# Nanobody substitutions at a VRR-NUC domain surface

A tyrosine on a β-strand marked the binding site on the target, a VRR-NUC domain-containing protein from metagenomes. Neighboring strands, loops and helices completed the surface.

Target: MKEADLKRTVQEYLDWGQNQGRWLYLRLNAGNFIEVRGNTRRRVMGCQPGTSDFVVITNISTSFIELKSEKGKQSETQKEFQAKVEELGCYYFIIRSIEKLMEVLE

Starting nanobody: QVQLVESVGGLVQPGDSLRLSCAASGPNFDKYEMAWFRQVPGKEREFVSHINVASFAAYADSVEGRFTISRDSAKRTVYLQMNTLAPEDTAAYYCAATSKRYFHIDRPERFDSWGQGTLVTVSS

Co-folded model of the target and the binder:
């Protein structure tokens, strides 16, 4: 499964859980972007490099979800991000399938 | 594999404080997330508190602001400081541990090591 297909499937599942009141999730976009609308340009600030694809929040924990293809590896900035959030008491999961995500979140 | 032994609980009056400890034996204490649960006879075990490997704590709503969990790696011990105790806090208190990471840190089935329990009684 390509990472983009996994991301779409994961987001559908996270939406379902949010609508059930199980968690709040946010999709996170790393980096900076240039938005072009006709002749107009503006900068759109994204999250820092290495930021995970999602964050999932409950009343007792905050977990960052990094999606990878079956053979995908963390970049150095992603490893740095993981270390920072774990140092602050959050959880970090590398997810390669919807089945593993469901196991982690259920 | 970790073995857990809770301190002796006690009989106290409403408003009193009590500190429980849970001594862990075995290797790799710093890799375990630790928790306290409590149980009244005839009811399911209730989540009380959790402390992760980075020493960040979570609490059940019913005890937040009154109870404090902490850990001491040198003594391989986790503590539960219980302040402003009320009769509804009467229960058997259990220490629990896991080396696995789970999103639902408040579910008893996620813990693979348990102490034998210690009774805390808060009288009127």
């Amino acid at each position: 499964m390509k990472e983009a297909d996994l991301k779409r499937t994961v987001q559908e599942y996270l939406d379902w859980g949010q609508n059930q009141g199980r968690w709040l999730y946010l999709r996170l976009n790393a980096g900076n972007f240039i938005e072009v609308r006709g002749n107009t340009r503006r900068r759109v600030m994204g999250c820092q490099p290495g930021t995970s694809d999602f964050v999932v929040i409950t009343n007792i924990s905050t977990s960052f979800i990094e999606l990878k293809s079956e053979k995908g590896k963390q970049s150095e900035t992603q490893k740095e991000f993981q270390a920072k959030v774990e140092e602050l008491g959050c959880y970090y999961f590398i997810i390669r399938s919807i089945e593993k995500l469901m196991e982690v979140l259920e | 594999q970790v073995q857990l032994v809770e301190s002796v609980g006690g009989l106290v009056q409403p408003g009193d404080s009590l500190r429980l400890s849970c001594a862990a034996s075995g290797p790799n204490f710093d890799k375990y997330e630790m928790a306290w649960f409590r149980q009244v006879p005839g009811k399911e075990r209730e989540f009380v508190s959790h402390i992760n490997v980075a020493s960040f704590a979570a609490y059940a709503d019913s005890v937040e602001g009154r109870f404090t969990i902490s850990r001491d790696s040198a003594k391989r011990t986790v503590y539960l400081q219980m302040n402003t105790l009320a009769p509804e806090d009467t229960a058997a208190y259990y220490c629990a541990a896991t080396s696995k990471r789970y999103f639902h840190i408040d579910r008893p089935e996620r813990f693979d090591s348990w102490g034998q329990g210690t009774l805390v009684t808060v009288s009127s």

All structures, and all verdicts on whether a substitution helped binding, came from computation rather than measurement. Numbering is sequential along each chain, not by an antibody scheme. Each design was compared with the parent sequence, the best one up to that point.

## N52Y + A58V + Y102M

N52Y + A58V + Y102M underperformed in silico. In the parent's CDR2, Asn52 hydrogen-bonded to the backbone of target Gly89 and Ala58 packed on target Ile60, while Tyr102 in CDR3 grazed target Phe93. The variant could not be placed reliably, so the cause remained unresolved.

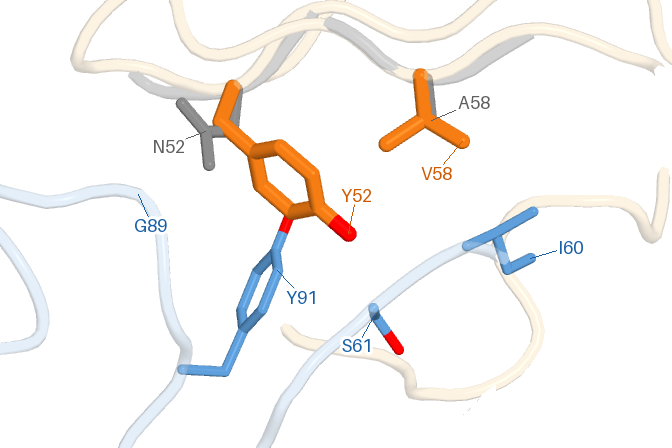
N52Y and A58V overlaid on the parent pose near target Ile60, Gly89 and Tyr91, with old side chains gray, new ones orange and target residues blue. In every panel, a dashed line is a polar contact in that particular model; only those that persist from model to model count as bonds in the text.

## H50I + H104Y + I105V

H50I + H104Y + I105V came out behind in the prediction. Binder His50 had only brushed target Tyr91, but His104 had bonded to the target's Leu105 backbone and Ile105 had rested against its Ile60 and Tyr91. No dependable complex emerged to show which change mattered.

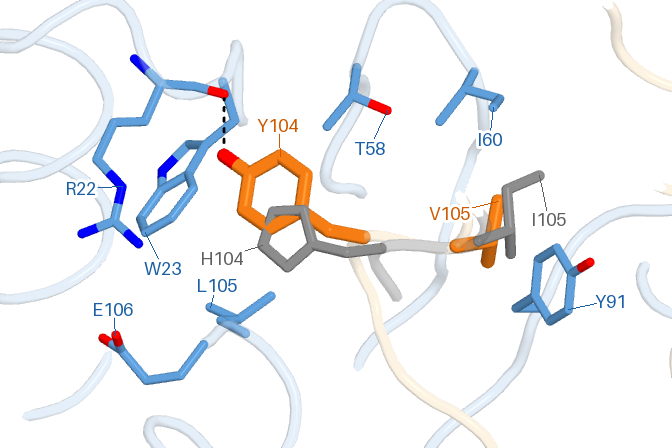
H104Y and I105V with target Ile60, Tyr91, Leu105 and Glu106.

## E33R + H50L + A58V

E33R + H50L + A58V was expected to reduce affinity, and its binding mode was uncertain. Glu33 in CDR1 had packed against and hydrogen-bonded to target Tyr91. Arginine could not accept that bond, a plausible cost that was inseparable from the other substitutions.

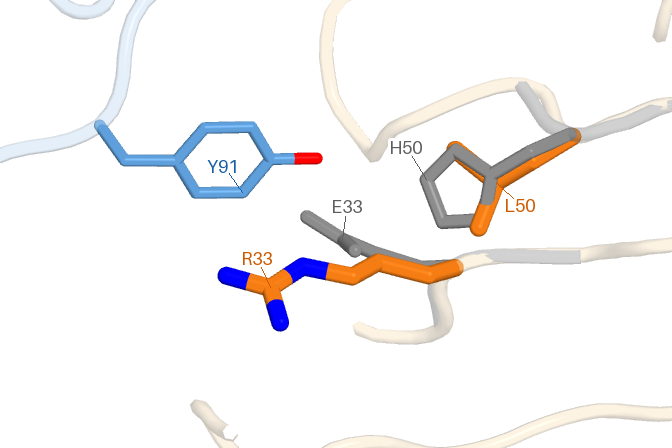
E33R and H50L overlaid on the parent pose beside target Tyr91.

## F103H

With F103H, computed binding rose sharply, and this design became the parent. Phe103 in CDR3 had occupied a pocket formed by target Val56, Thr58, Ser63, Val104 and Leu105, with its backbone bonded to Ser61. Histidine kept much of this packing and added hydrogen bonds to target Thr58, Ser61 and Ser63, plus a backbone-to-backbone bond with Val104. Its polar ring apparently satisfied hydroxyl groups that a phenyl ring could not.

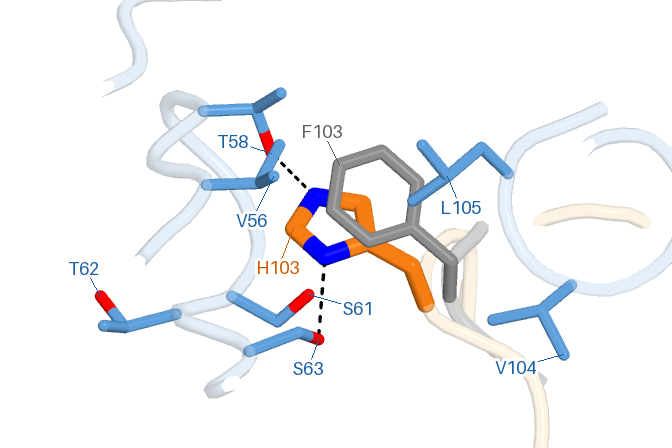
F103H among target Val56, Thr58, Ser61, Ser63, Val104 and Leu105.

## N52S

N52S was predicted to bind more weakly. The shorter serine lost the hydrogen bond to the target's Gly89 backbone and only skimmed Tyr91. New packing of binder Phe56 on target Glu87 evidently did not compensate.

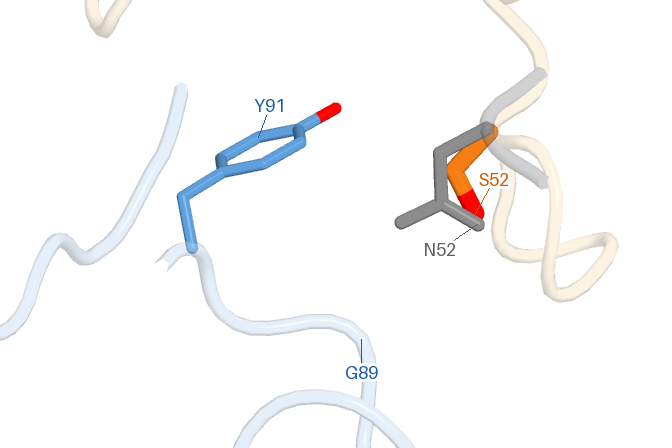
N52S beside target Gly89 and Tyr91.

## H103L

H103L fell far behind in the prediction and yielded no credible pose. Leucine lacked both the flat ring and the polar atoms of histidine, which probably left the pocket's hydroxyls without a partner.

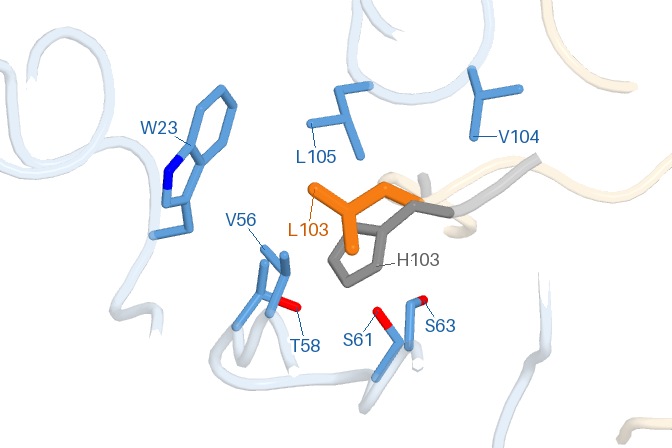
H103L with target Val56, Thr58, Ser61, Ser63 and Leu105.

## N52E

N52E underperformed heavily in silico, and its placement was unresolved. Glutamate could not donate asparagine's hydrogen bond to the target's Gly89 backbone, and its charge may have been unwelcome near target Glu86 and Glu87.

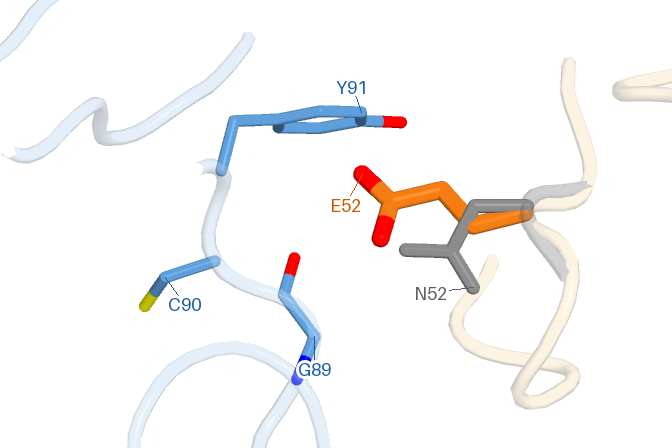
N52E overlaid on the parent pose near target Gly89, Cys90 and Tyr91.

## N52D

Computed binding dropped steeply with N52D. Aspartate made only glancing contact with target Gly89 and Tyr91. Binder Arg101 left Tyr91 and formed a salt bridge with target Glu86, while His103 lost a hydrogen bond to target Ser61. Because aspartate matches asparagine in size, its charge or inability to donate a hydrogen bond was the likelier problem.

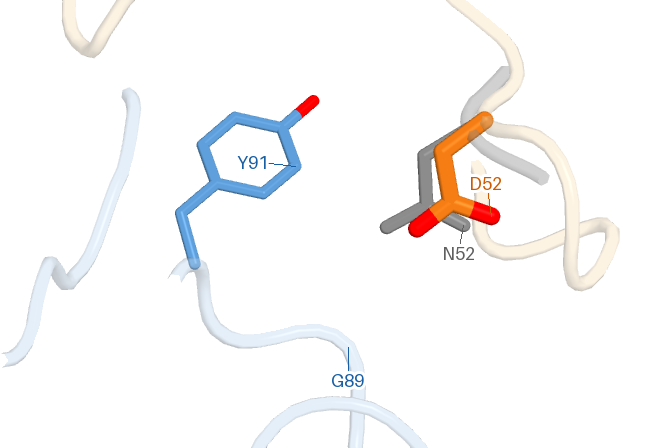
N52D beside target Gly89 and Tyr91.

## N52L + F56V + H103Y

N52L + F56V + H103Y was predicted to bind far more weakly, with no trustworthy complex. It replaced the Gly89-bonding asparagine, shrank the side chain resting on target Leu88 and Gly89, and enlarged the pocket residue. Any of these could have contributed.

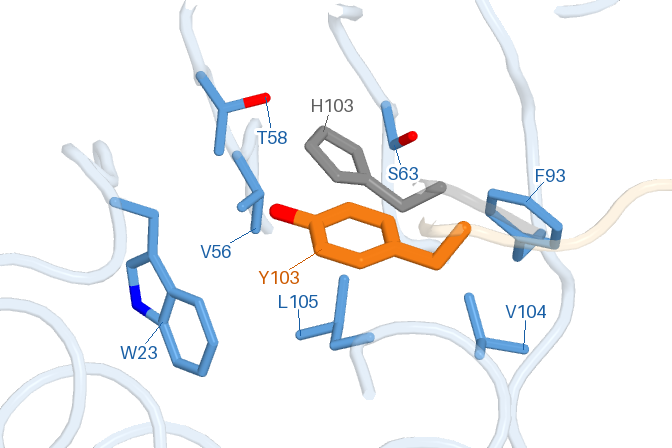
H103Y overlaid on the parent pose near target Val56, Thr58, Ser63 and Leu105.

## H103M

H103M came out behind in the prediction. Methionine packed on target Trp23, Val56, Thr58 and Leu105 and kept the main-chain bonds to Ser61 and Val104, but lost histidine's side-chain hydrogen bonds. Filling the pocket therefore seemed insufficient without polar pairing.

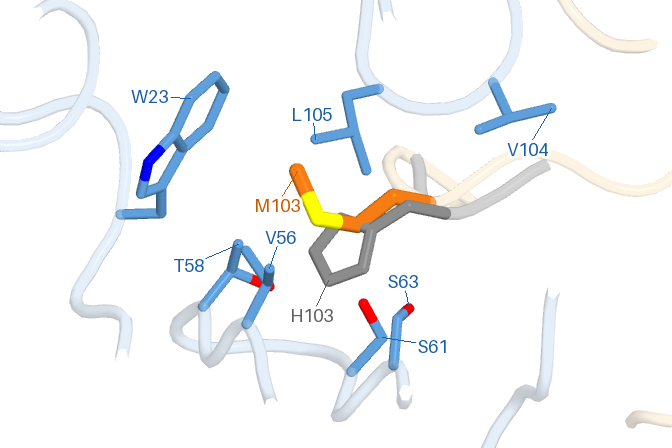
H103M among target Trp23, Val56, Thr58, Ser63 and Leu105.

## Y59L + H103I + R107Q

Y59L + H103I + R107Q was expected to reduce affinity greatly, and no reliable pose was found. Binder Tyr59 had made no lasting contact, whereas Arg107 had bonded to the target's Glu106 backbone. Losing His103 was a likely contributor, given the single substitutions there.

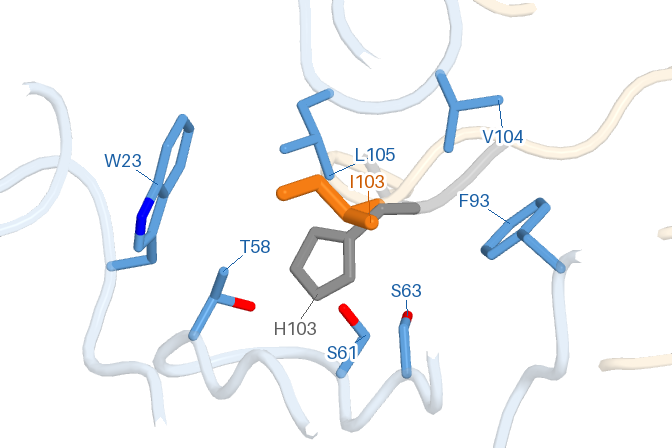
H103I with target Thr58, Ser61, Ser63 and Leu105.

## I105F + E109K + F111Y

I105F + E109K + F111Y outperformed the parent in silico and replaced it. In CDR3, Phe105 kept isoleucine's packing on target Ile60 and Tyr91 and also reached Ser61. Lys109 lightly touched target Glu106, with which glutamate had made no steady contact, and position 111 stayed off the interface. Broader packing and better charge matching were both plausible, but neither was isolated.

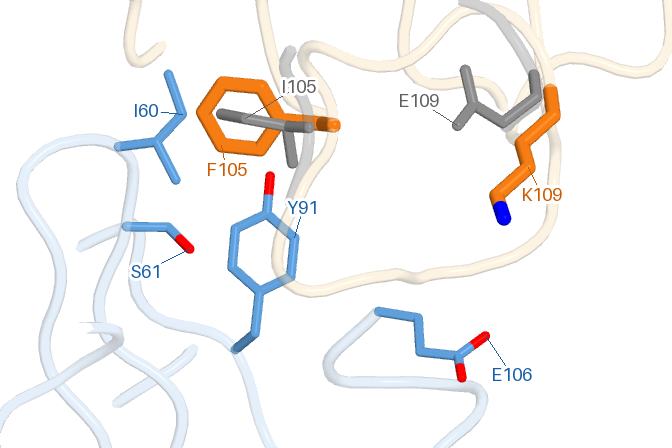
I105F and E109K with target Ile60, Ser61, Tyr91 and Glu106.

## S55G

S55G left computed binding essentially unchanged, so the parent was retained. Neither residue at this CDR2 position steadily touched the target. The bond from binder Asn52 to target Gly89 disappeared without evident cost, suggesting that it was dispensable in this parent.

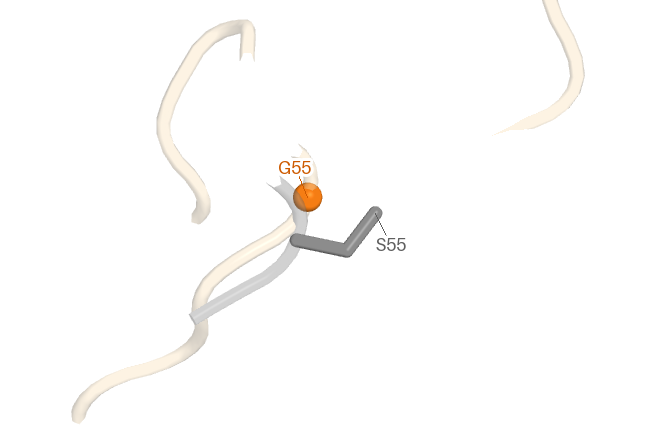
S55G, with no target residue near enough to be drawn.

## F105D

F105D was predicted to bind much more weakly. Aspartate gave up the packing on target Ile60, Ser61 and Tyr91, retaining only a slight touch on Ile60. Binder His50 and His104 made new contacts with Tyr91, but His103 lost its bonds to Ser61. A small charged group seemed ill suited to this largely hydrophobic patch.

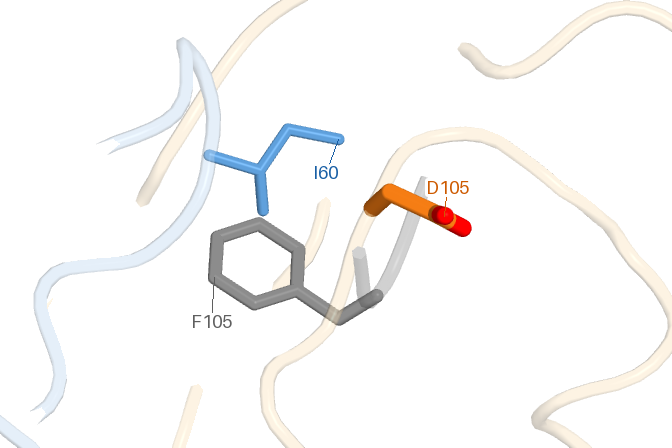
F105D near target Ile60, with the parent overlaid on the new pose.

## Y102M

Computed binding went down with Y102M. Binder Tyr102 had packed on Glu103 in a target helix, whereas methionine only brushed it and target Tyr91, Phe93 and Val104. The rigid ring probably offered a steadier packing surface.

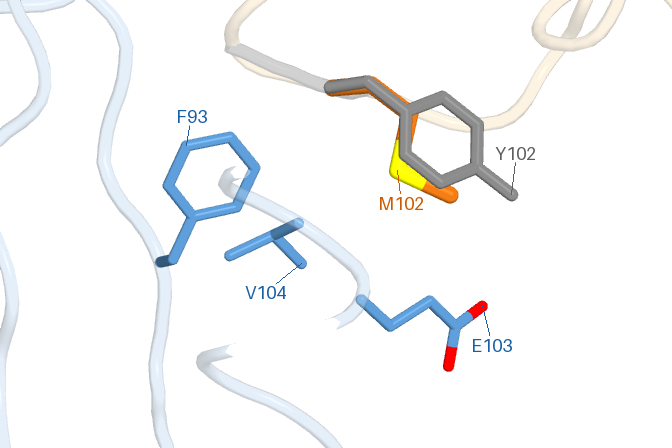
Y102M near target Phe93, Glu103 and Val104.

## R110H

R110H came out ahead in the prediction and was carried forward. Binder Arg110 had bonded to the backbones of target Glu103 and Glu106 and packed on the latter. Histidine kept only the Glu106 bond, and the Asn52 bond to target Gly89 also lapsed. Binder Lys109 now packed on Glu106, perhaps given room by the shorter neighbor, though the contacts did not clearly explain the gain.

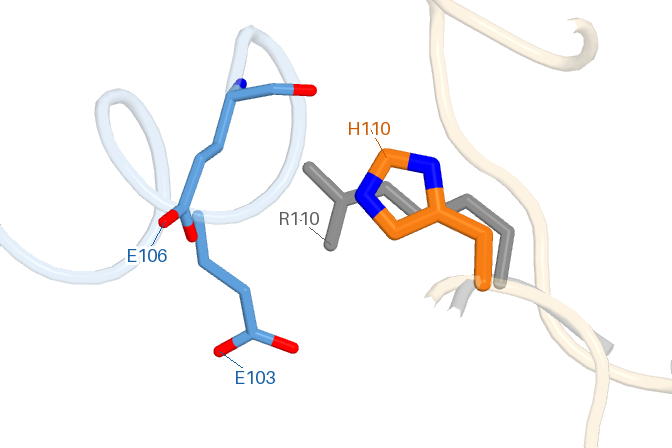
R110H with target Glu103 and Glu106.

## N52D

In this parent, N52D was expected to reduce affinity markedly. Binder Asn52 now merely grazed target Gly89 and Tyr91, and aspartate grazed only Gly89. With no hydrogen bond to lose, the result pointed to negative charge as the liability.

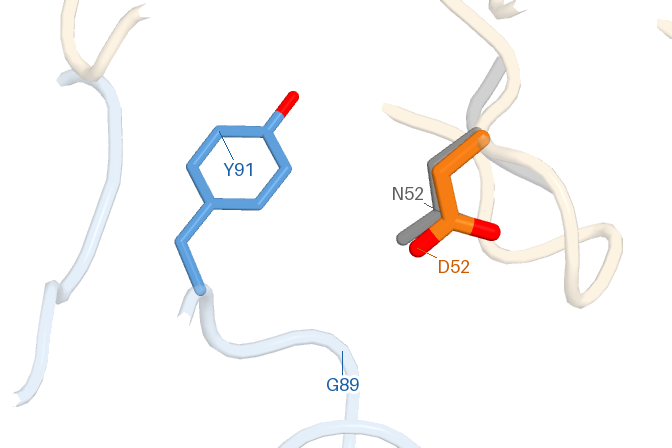
N52D next to target Gly89 and Tyr91.

## H50M + N52L + H110Y

H50M + N52L + H110Y underperformed by a wide margin in silico. Binder His50 and Asn52 had lightly touched target Tyr91, and His110 had bonded to the target's Glu106 backbone. Without a dependable pose, the loss could not be assigned.

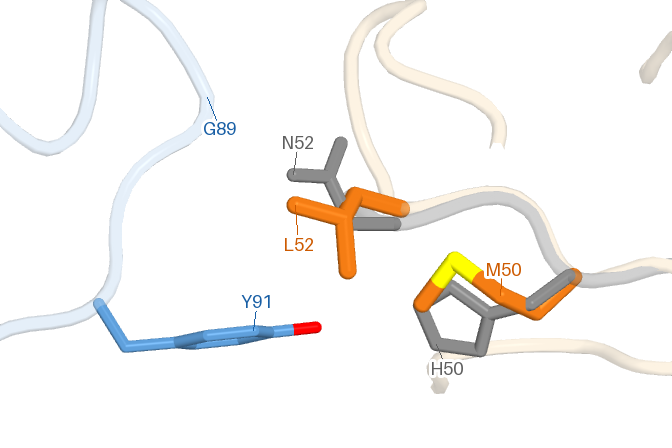
N52L and H50M overlaid on the parent pose near target Gly89 and Tyr91.

## Final design and target preferences

The best design carried F103H + I105F + E109K + R110H + F111Y, all in CDR3. It had a confidently modelled interface and was predicted to bind far more tightly than the starting nanobody.

Final nanobody: QVQLVESVGGLVQPGDSLRLSCAASGPNFDKYEMAWFRQVPGKEREFVSHINVASFAAYADSVEGRFTISRDSAKRTVYLQMNTLAPEDTAAYYCAATSKRYHHFDRPKHYDSWGQGTLVTVSS

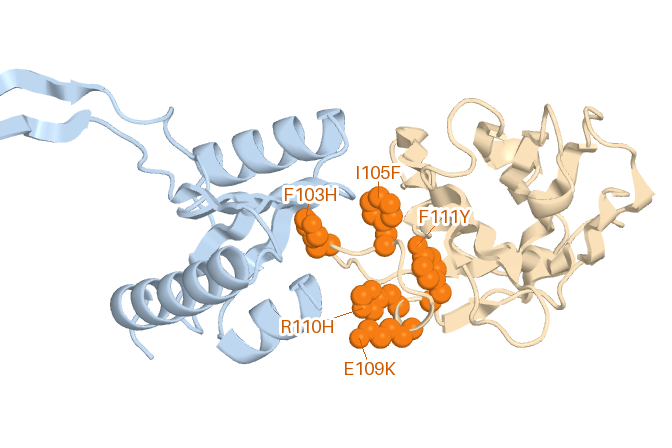
The final complex, with the target pale blue, the binder pale orange and side chains differing from the start as orange spheres.

The predictions favored, above all, histidine at binder position 103, where it both filled the pocket and hydrogen-bonded to target Thr58, Ser61 and Ser63. They also favored a large hydrophobic residue at 105, against target Ile60 and Tyr91, and tyrosine over methionine at 102.

Binder Glu33 and Arg101 also engaged target Tyr91, and Phe56 covered target Glu87 through Gly89, although none was tested alone. Target Glu106 was held by a salt bridge from Lys109 and by bonds to its backbone from His104 and His110, with histidine preferred over arginine at 110.

At binder position 52, the predictions favored neutral asparagine over every alternative tried. The main features they disfavored were acidic side chains at 52, aspartate at 105 and nonpolar side chains at 103.